# Side-chain changes in a minibinder for an AAA+ ATPase domain

The binder covers a surface where helices meet strands and neighbouring loops, offering nonpolar side chains, several histidines and exposed backbone. The target is an AAA+ ATPase domain-containing protein from Pseudomonadota.

Target sequence: MKFVACGENALIIGKTGTGKSHVAKAVAYHAVQHGHKVQYIETDDFFNRYALSPPAQREARLRAILESDLLVLDDLFLSRTIPDEAGALLQTLIHQRYKLHRSVVVTSNRIVQDWGTYLGDNTMSTTILDRLMHHCHLLEFNGRSYRLKEAAETLARKTKES

Starting binder, 68 residues: SLGNFEVKSEEDYKRKFRELKKKYPNFSDEKIENLMTLLLGVYFLRLLDVDDEDIREFARDFIKRKLQ

All structures here are predicted, and every verdict on binding comes from scoring their interfaces, not from measurement.

## D49→G

Q: What happens when the binder's loop residue D49 becomes glycine?

A: The change is predicted to be neutral, so the starting design remains the current lead. D49 makes a backbone hydrogen bond to target H30, whereas glycine only grazes target K2. That bond appears dispensable.

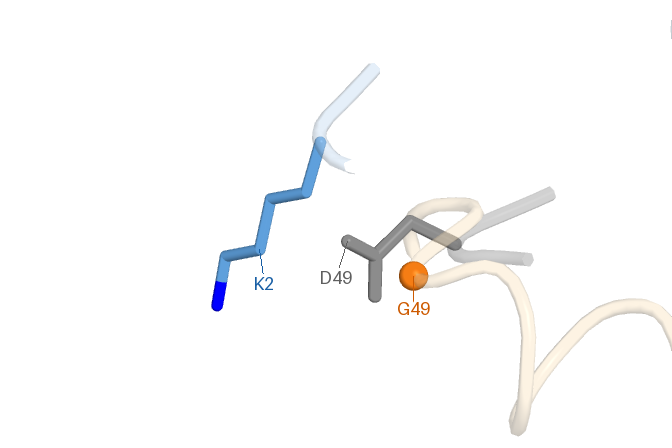
D49→G beside target K2, with the old side chain gray, the new one orange and target residues blue. Throughout, dashed lines are the polar contacts of just the one model drawn; the text follows the consensus of the predictions, so the two can differ.

## T37→N

Q: How does asparagine compare with T37 in the binder's second helix?

A: Computed binding goes up, and N37 enters the current lead. Both residues rest against target F141, but asparagine adds hydrogen bonds to target N142, including its backbone. The amide probably reaches polar groups that threonine cannot.

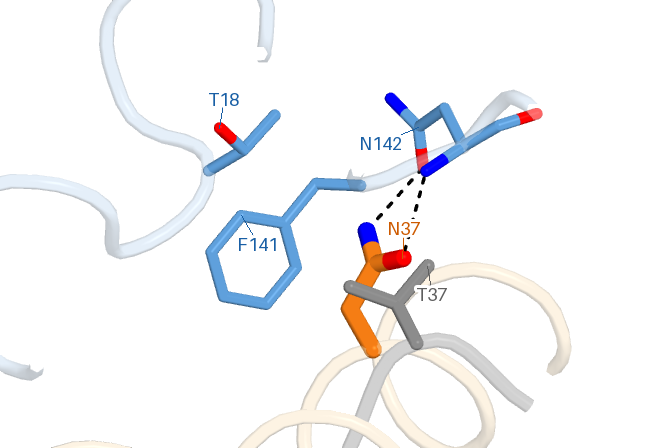
T37→N with target T18, F141 and N142.

## E10→D

Q: Does shortening E10 to aspartate in the binder's first helix matter?

A: It is predicted to be tolerated, without gain, so E10 stays. Aspartate keeps the salt bridge to target R147 but gives up another to R144 and the hydrogen bonds to Y146. These may matter little, or a new bond between binder D54 and target H30 may compensate.

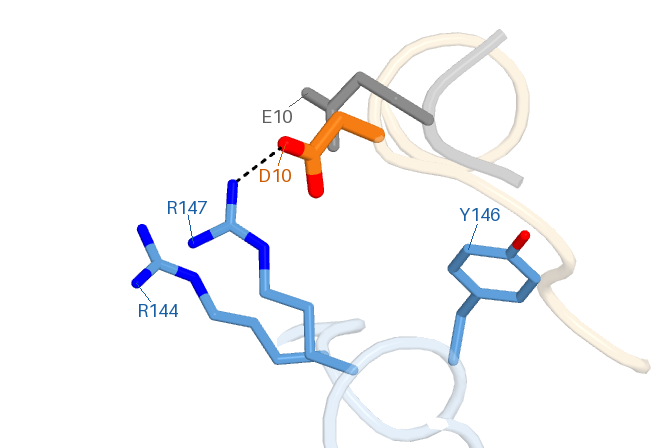
E10→D with target R144, Y146 and R147.

## R65→D

Q: What does the charge reversal R65→D do in the binder's third helix?

A: This design is superior by the score and becomes the current lead. Arginine lies against target H22; aspartate keeps that contact and adds a hydrogen bond, plausibly because a carboxylate is a good partner for histidine. Binder D54 also gains a bond to target H30, and binder F58 reaches target A26.

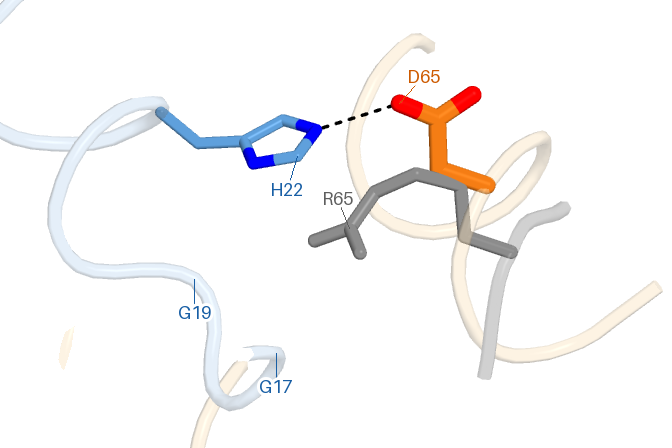
R65→D with target G17, G19 and H22.

## F62→N

Q: How does the binder fare with asparagine replacing F62 in its third helix?

A: Computed binding goes down sharply, and F62 is kept. Its ring sits against target H22, while asparagine only skims G19 and H22. Binder F58 and D65 also lose packing against target A26 and H22, respectively, suggesting that the ring helps seat this helix.

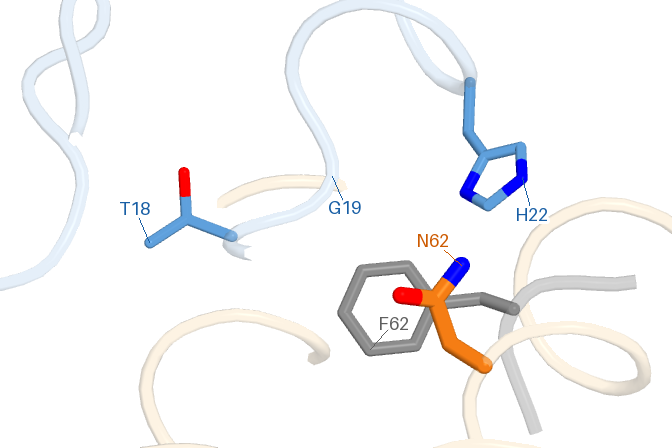
F62→N with target T18, G19 and H22.

## S9→W

Q: What follows from putting tryptophan at the binder's loop position S9?

A: The predicted effect is negative, so serine stays. Serine brushes target Y146, and tryptophan merely brushes S145. The binder shifts, however, and its V7 loses target G143 while its E10 loses hydrogen bonds to target Y146. The added bulk seems to displace neighbours without providing contacts of its own.

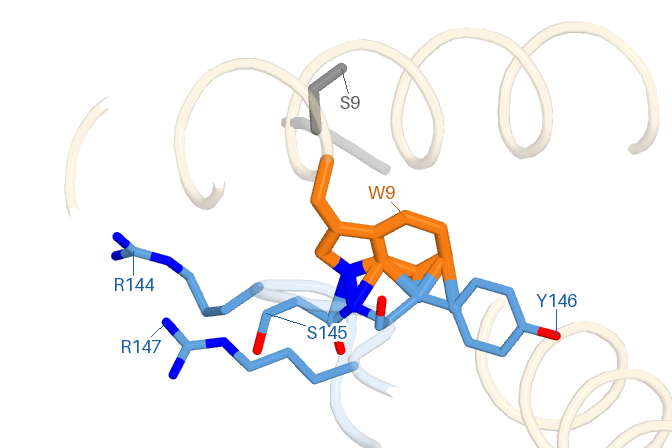
S9→W with target R144, S145, Y146 and R147.

## V7→I

Q: Does enlarging the binder's loop residue V7 to isoleucine make a difference?

A: Computed binding is about level, and the current lead keeps valine. Isoleucine retains the contact with target G143 and also reaches Y146, but the extra contact brings no evident reward.

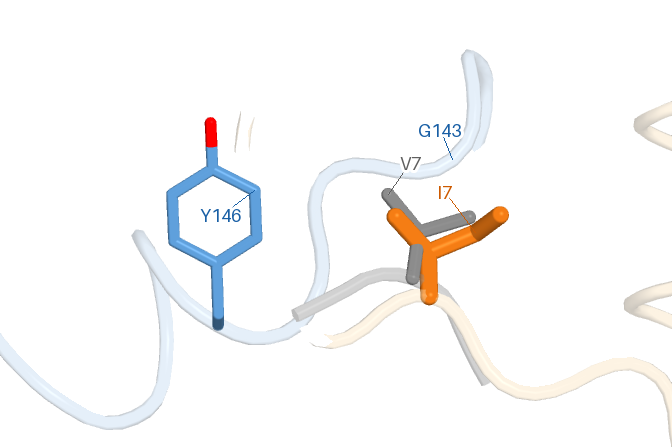
V7→I with target G143 and Y146.

## D51→F

Q: What is the effect of phenylalanine in place of the binder's loop residue D51?

A: The change is predicted to be damaging and is dropped. Aspartate leans on target H30 and hydrogen-bonds to H34. Phenylalanine touches both histidines, but its ring cannot form that bond, so a polar partner probably suits them better.

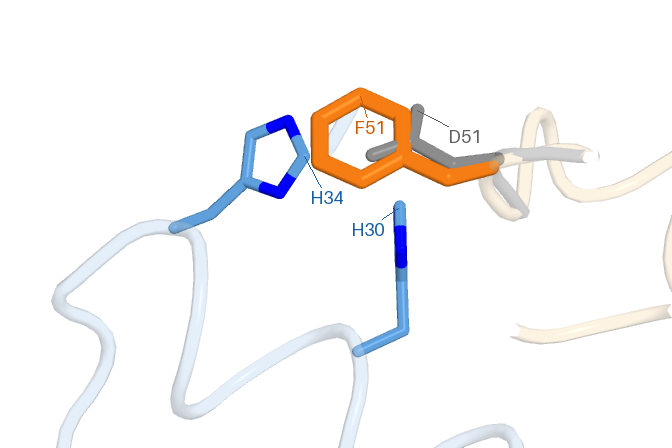
D51→F with target H30 and H34.

## L40→E

Q: How does glutamate compare with L40 in the binder's second helix?

A: It is predicted to be advantageous, and E40 joins the current lead. Leucine makes only glancing contact with target L139 through G143. Glutamate settles against target F141 and N142 and hydrogen-bonds to the backbone of N142 and G143, whose NH groups likely suit a carboxylate. Nearby, binder Y13 gains a bond to target N142, while binder E10 loses its bonds to target Y146.

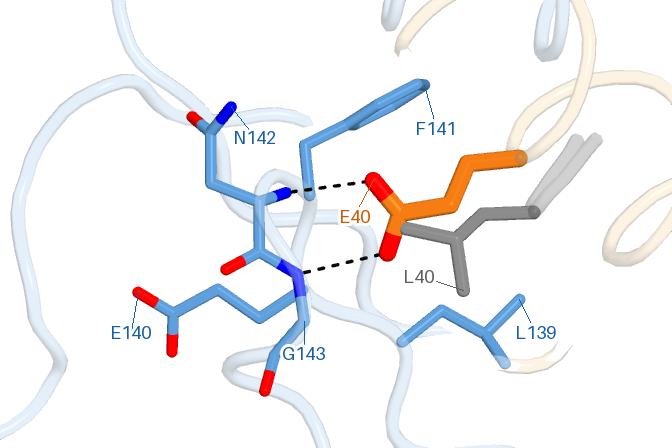
L40→E with the target stretch from L139 to G143.

## L47→I

Q: What happens when L47 in the binder's second helix becomes isoleucine?

A: The predicted effect is neutral, and L47 remains. Isoleucine fits more closely against target H137 and L139, which leucine scarcely reaches, and binder L48 picks up target A10. The contacts do not explain why this earns nothing.

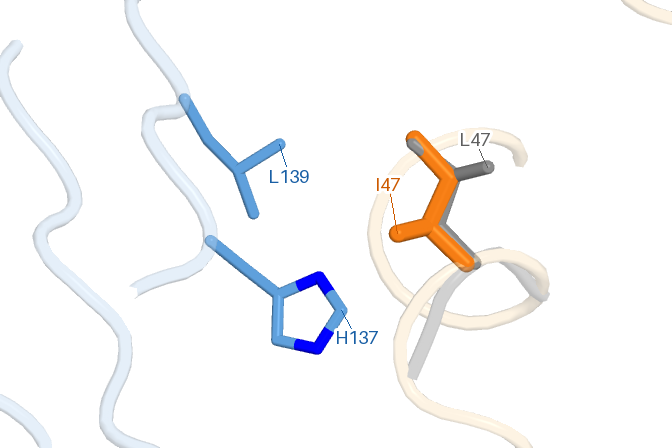
L47→I with target H137 and L139.

## E40→H

Q: What does histidine do in place of the binder's E40?

A: The design is inferior by the score, so glutamate is carried forward. Histidine rests on target L139 and lacks the bonds to the backbone of N142 and G143. Binder Y13 also loses target N142. New contacts, including a salt bridge from binder E6 to target K149, apparently cannot make up the loss.

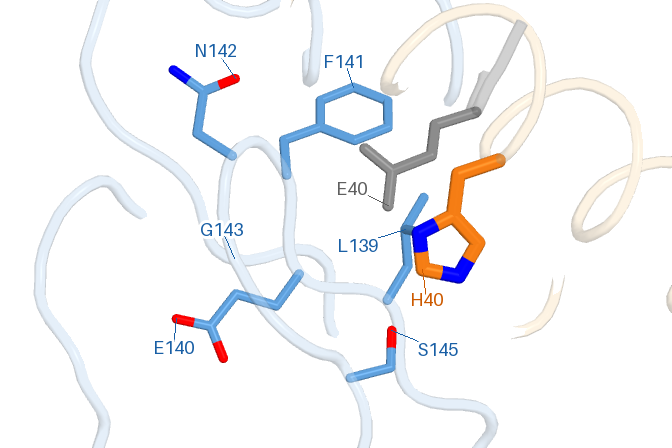
E40→H with target L139 through G143 and S145.

## D61→E

Q: Does lengthening D61 to glutamate in the binder's third helix matter?

A: Computed binding hardly moves, leaving the current lead unchanged. Both acids have only marginal contact with target H22, which fits a peripheral role.

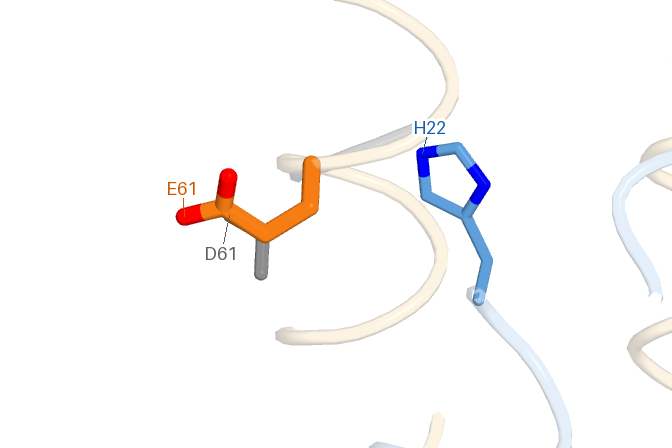
D61→E with target H22.

## F58→L

Q: How does leucine fare in place of F58 in the binder's third helix?

A: The change is predicted to be tolerated, though F58 stays. Leucine covers the same target residues, H22, V23 and A26, while contacts elsewhere are both gained and lost. A sizeable nonpolar side chain seems sufficient, with or without a ring.

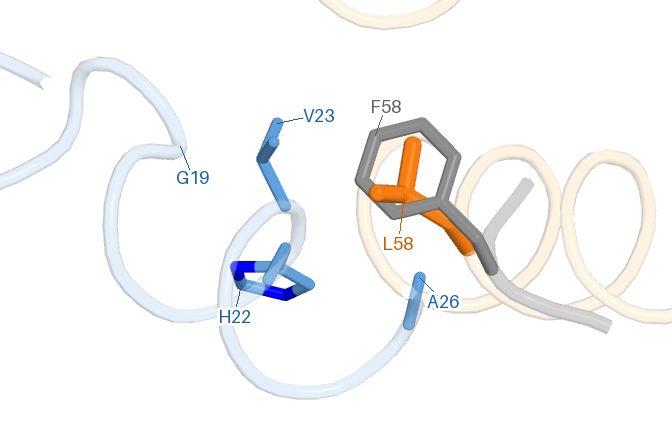
F58→L with target G19, H22, V23 and A26.

## L48→E

Q: What follows from replacing L48 with glutamate in the binder's second helix?

A: It is predicted to be strongly deleterious and is discarded. Leucine nestles against target F3, H137 and L139. The glutamate design cannot be placed reliably on the target, so its contacts are unknown. A likely cause is the cost of burying a charge in a largely nonpolar patch.

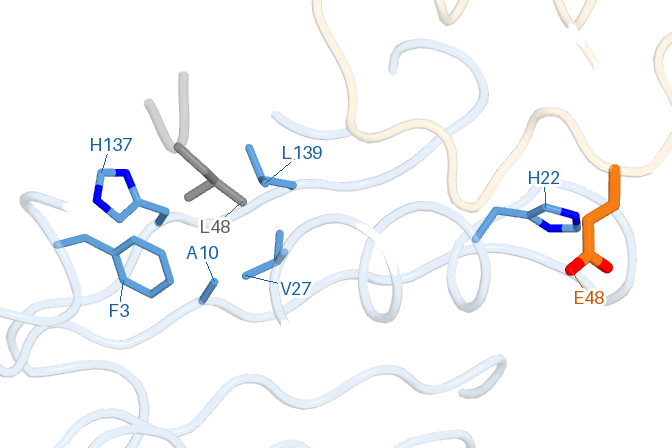
L48→E laid onto the earlier design's pose, with target F3, A10, H22, V27, H137 and L139.

## D54→T

Q: What is the effect of threonine at D54 in the binder's third helix?

A: The predicted effect is positive, making this design the current lead. Aspartate contacts target Y29 and H30 and hydrogen-bonds to H30; threonine instead meets A26, whose small nonpolar side chain may suit its methyl group. Distant contacts also rearrange, with binder E10 and N37 regaining backbone bonds to target Y146 and N142, so the cause may not be purely local.

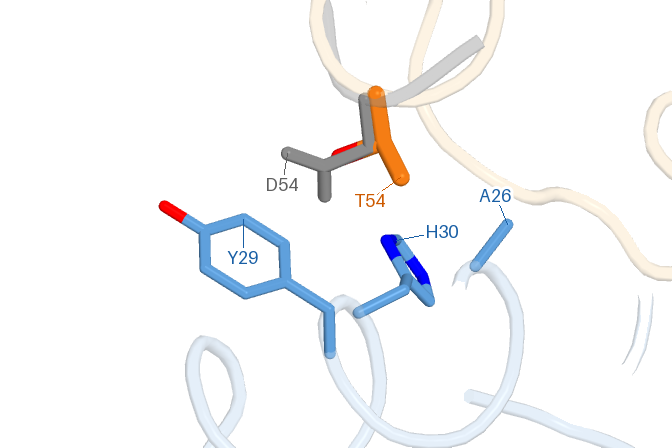
D54→T with target A26, Y29 and H30.

## L48→F

Q: How does phenylalanine compare with the binder's L48?

A: Computed binding goes down, and leucine is retained. The ring keeps leucine's contacts with target F3 and H137 and adds A10 and V27. Those contacts alone do not explain the decline, though crowding is possible.

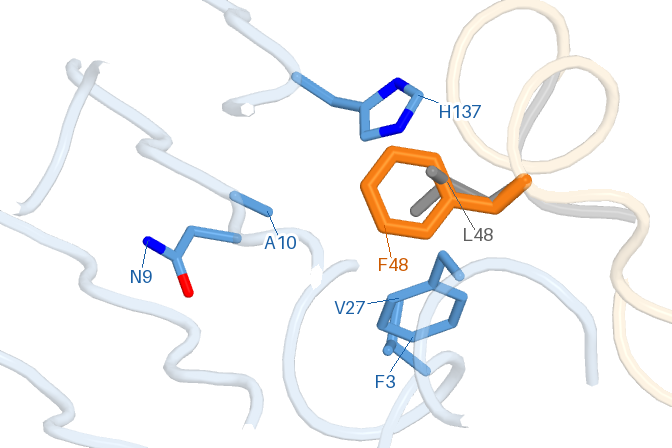
L48→F with target F3, N9, A10, V27 and H137.

## F44→V

Q: What happens when F44 in the binder's second helix becomes valine?

A: This design is far inferior by the score, so F44 stays. Phenylalanine spans target I12, V23, H137, L138 and L139, whereas valine reaches only L139. Binder N37 also loses a hydrogen bond to target N142. Valine probably leaves the nonpolar centre of the site underfilled.

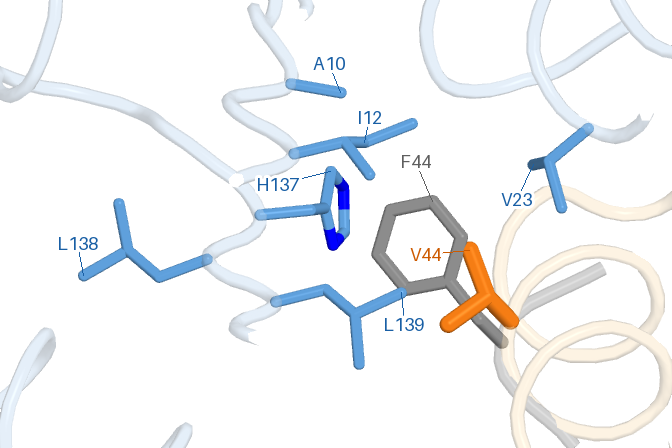
F44→V with target A10, I12, V23, H137, L138 and L139.

## T37→N, L40→E, D54→T and R65→D together

The best design overall carries these four changes, and its computed binding is far above that of the start, with a confidently predicted interface.

Final sequence: SLGNFEVKSEEDYKRKFRELKKKYPNFSDEKIENLMNLLEGVYFLRLLDVDDETIREFARDFIKDKLQ

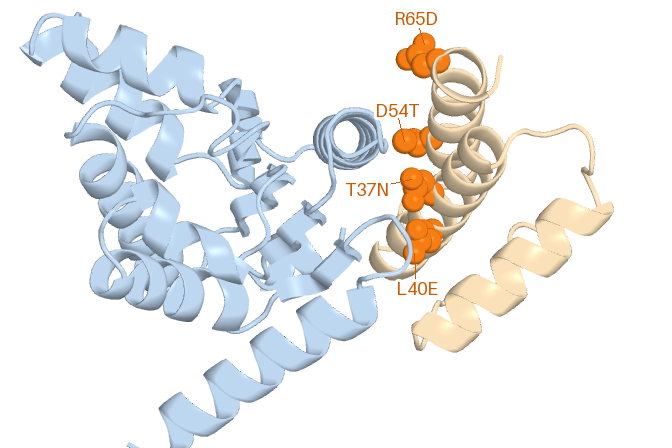
The final complex, with the target pale blue, the binder pale orange and the side chains that differ from the start as orange spheres.

## What this target wants from a binder

The predictions favor a well-fitted nonpolar centre: a large ring at binder position 44 against the target's strands, leucine at 48 beside target F3 and H137, and a ring at 62 beside target H22. Binder position 58 accepts phenylalanine or leucine, and threonine is preferred to aspartate at 54, near target A26.

Around that centre, they favor hydrogen-bonding side chains. An amide at binder position 37 and a carboxylate at 40 engage the target loop around N142 and G143, while aspartates at binder positions 51 and 65 face target histidines.

The changes to avoid, by these predictions, are shrinking the binder's F44, making 62 small and polar, and putting an acid at 48. Phenylalanine at 48 or 51, histidine at 40 and tryptophan at 9 carry smaller but clear penalties. Extra contact alone, as at 7 and 47, does not ensure better predicted binding.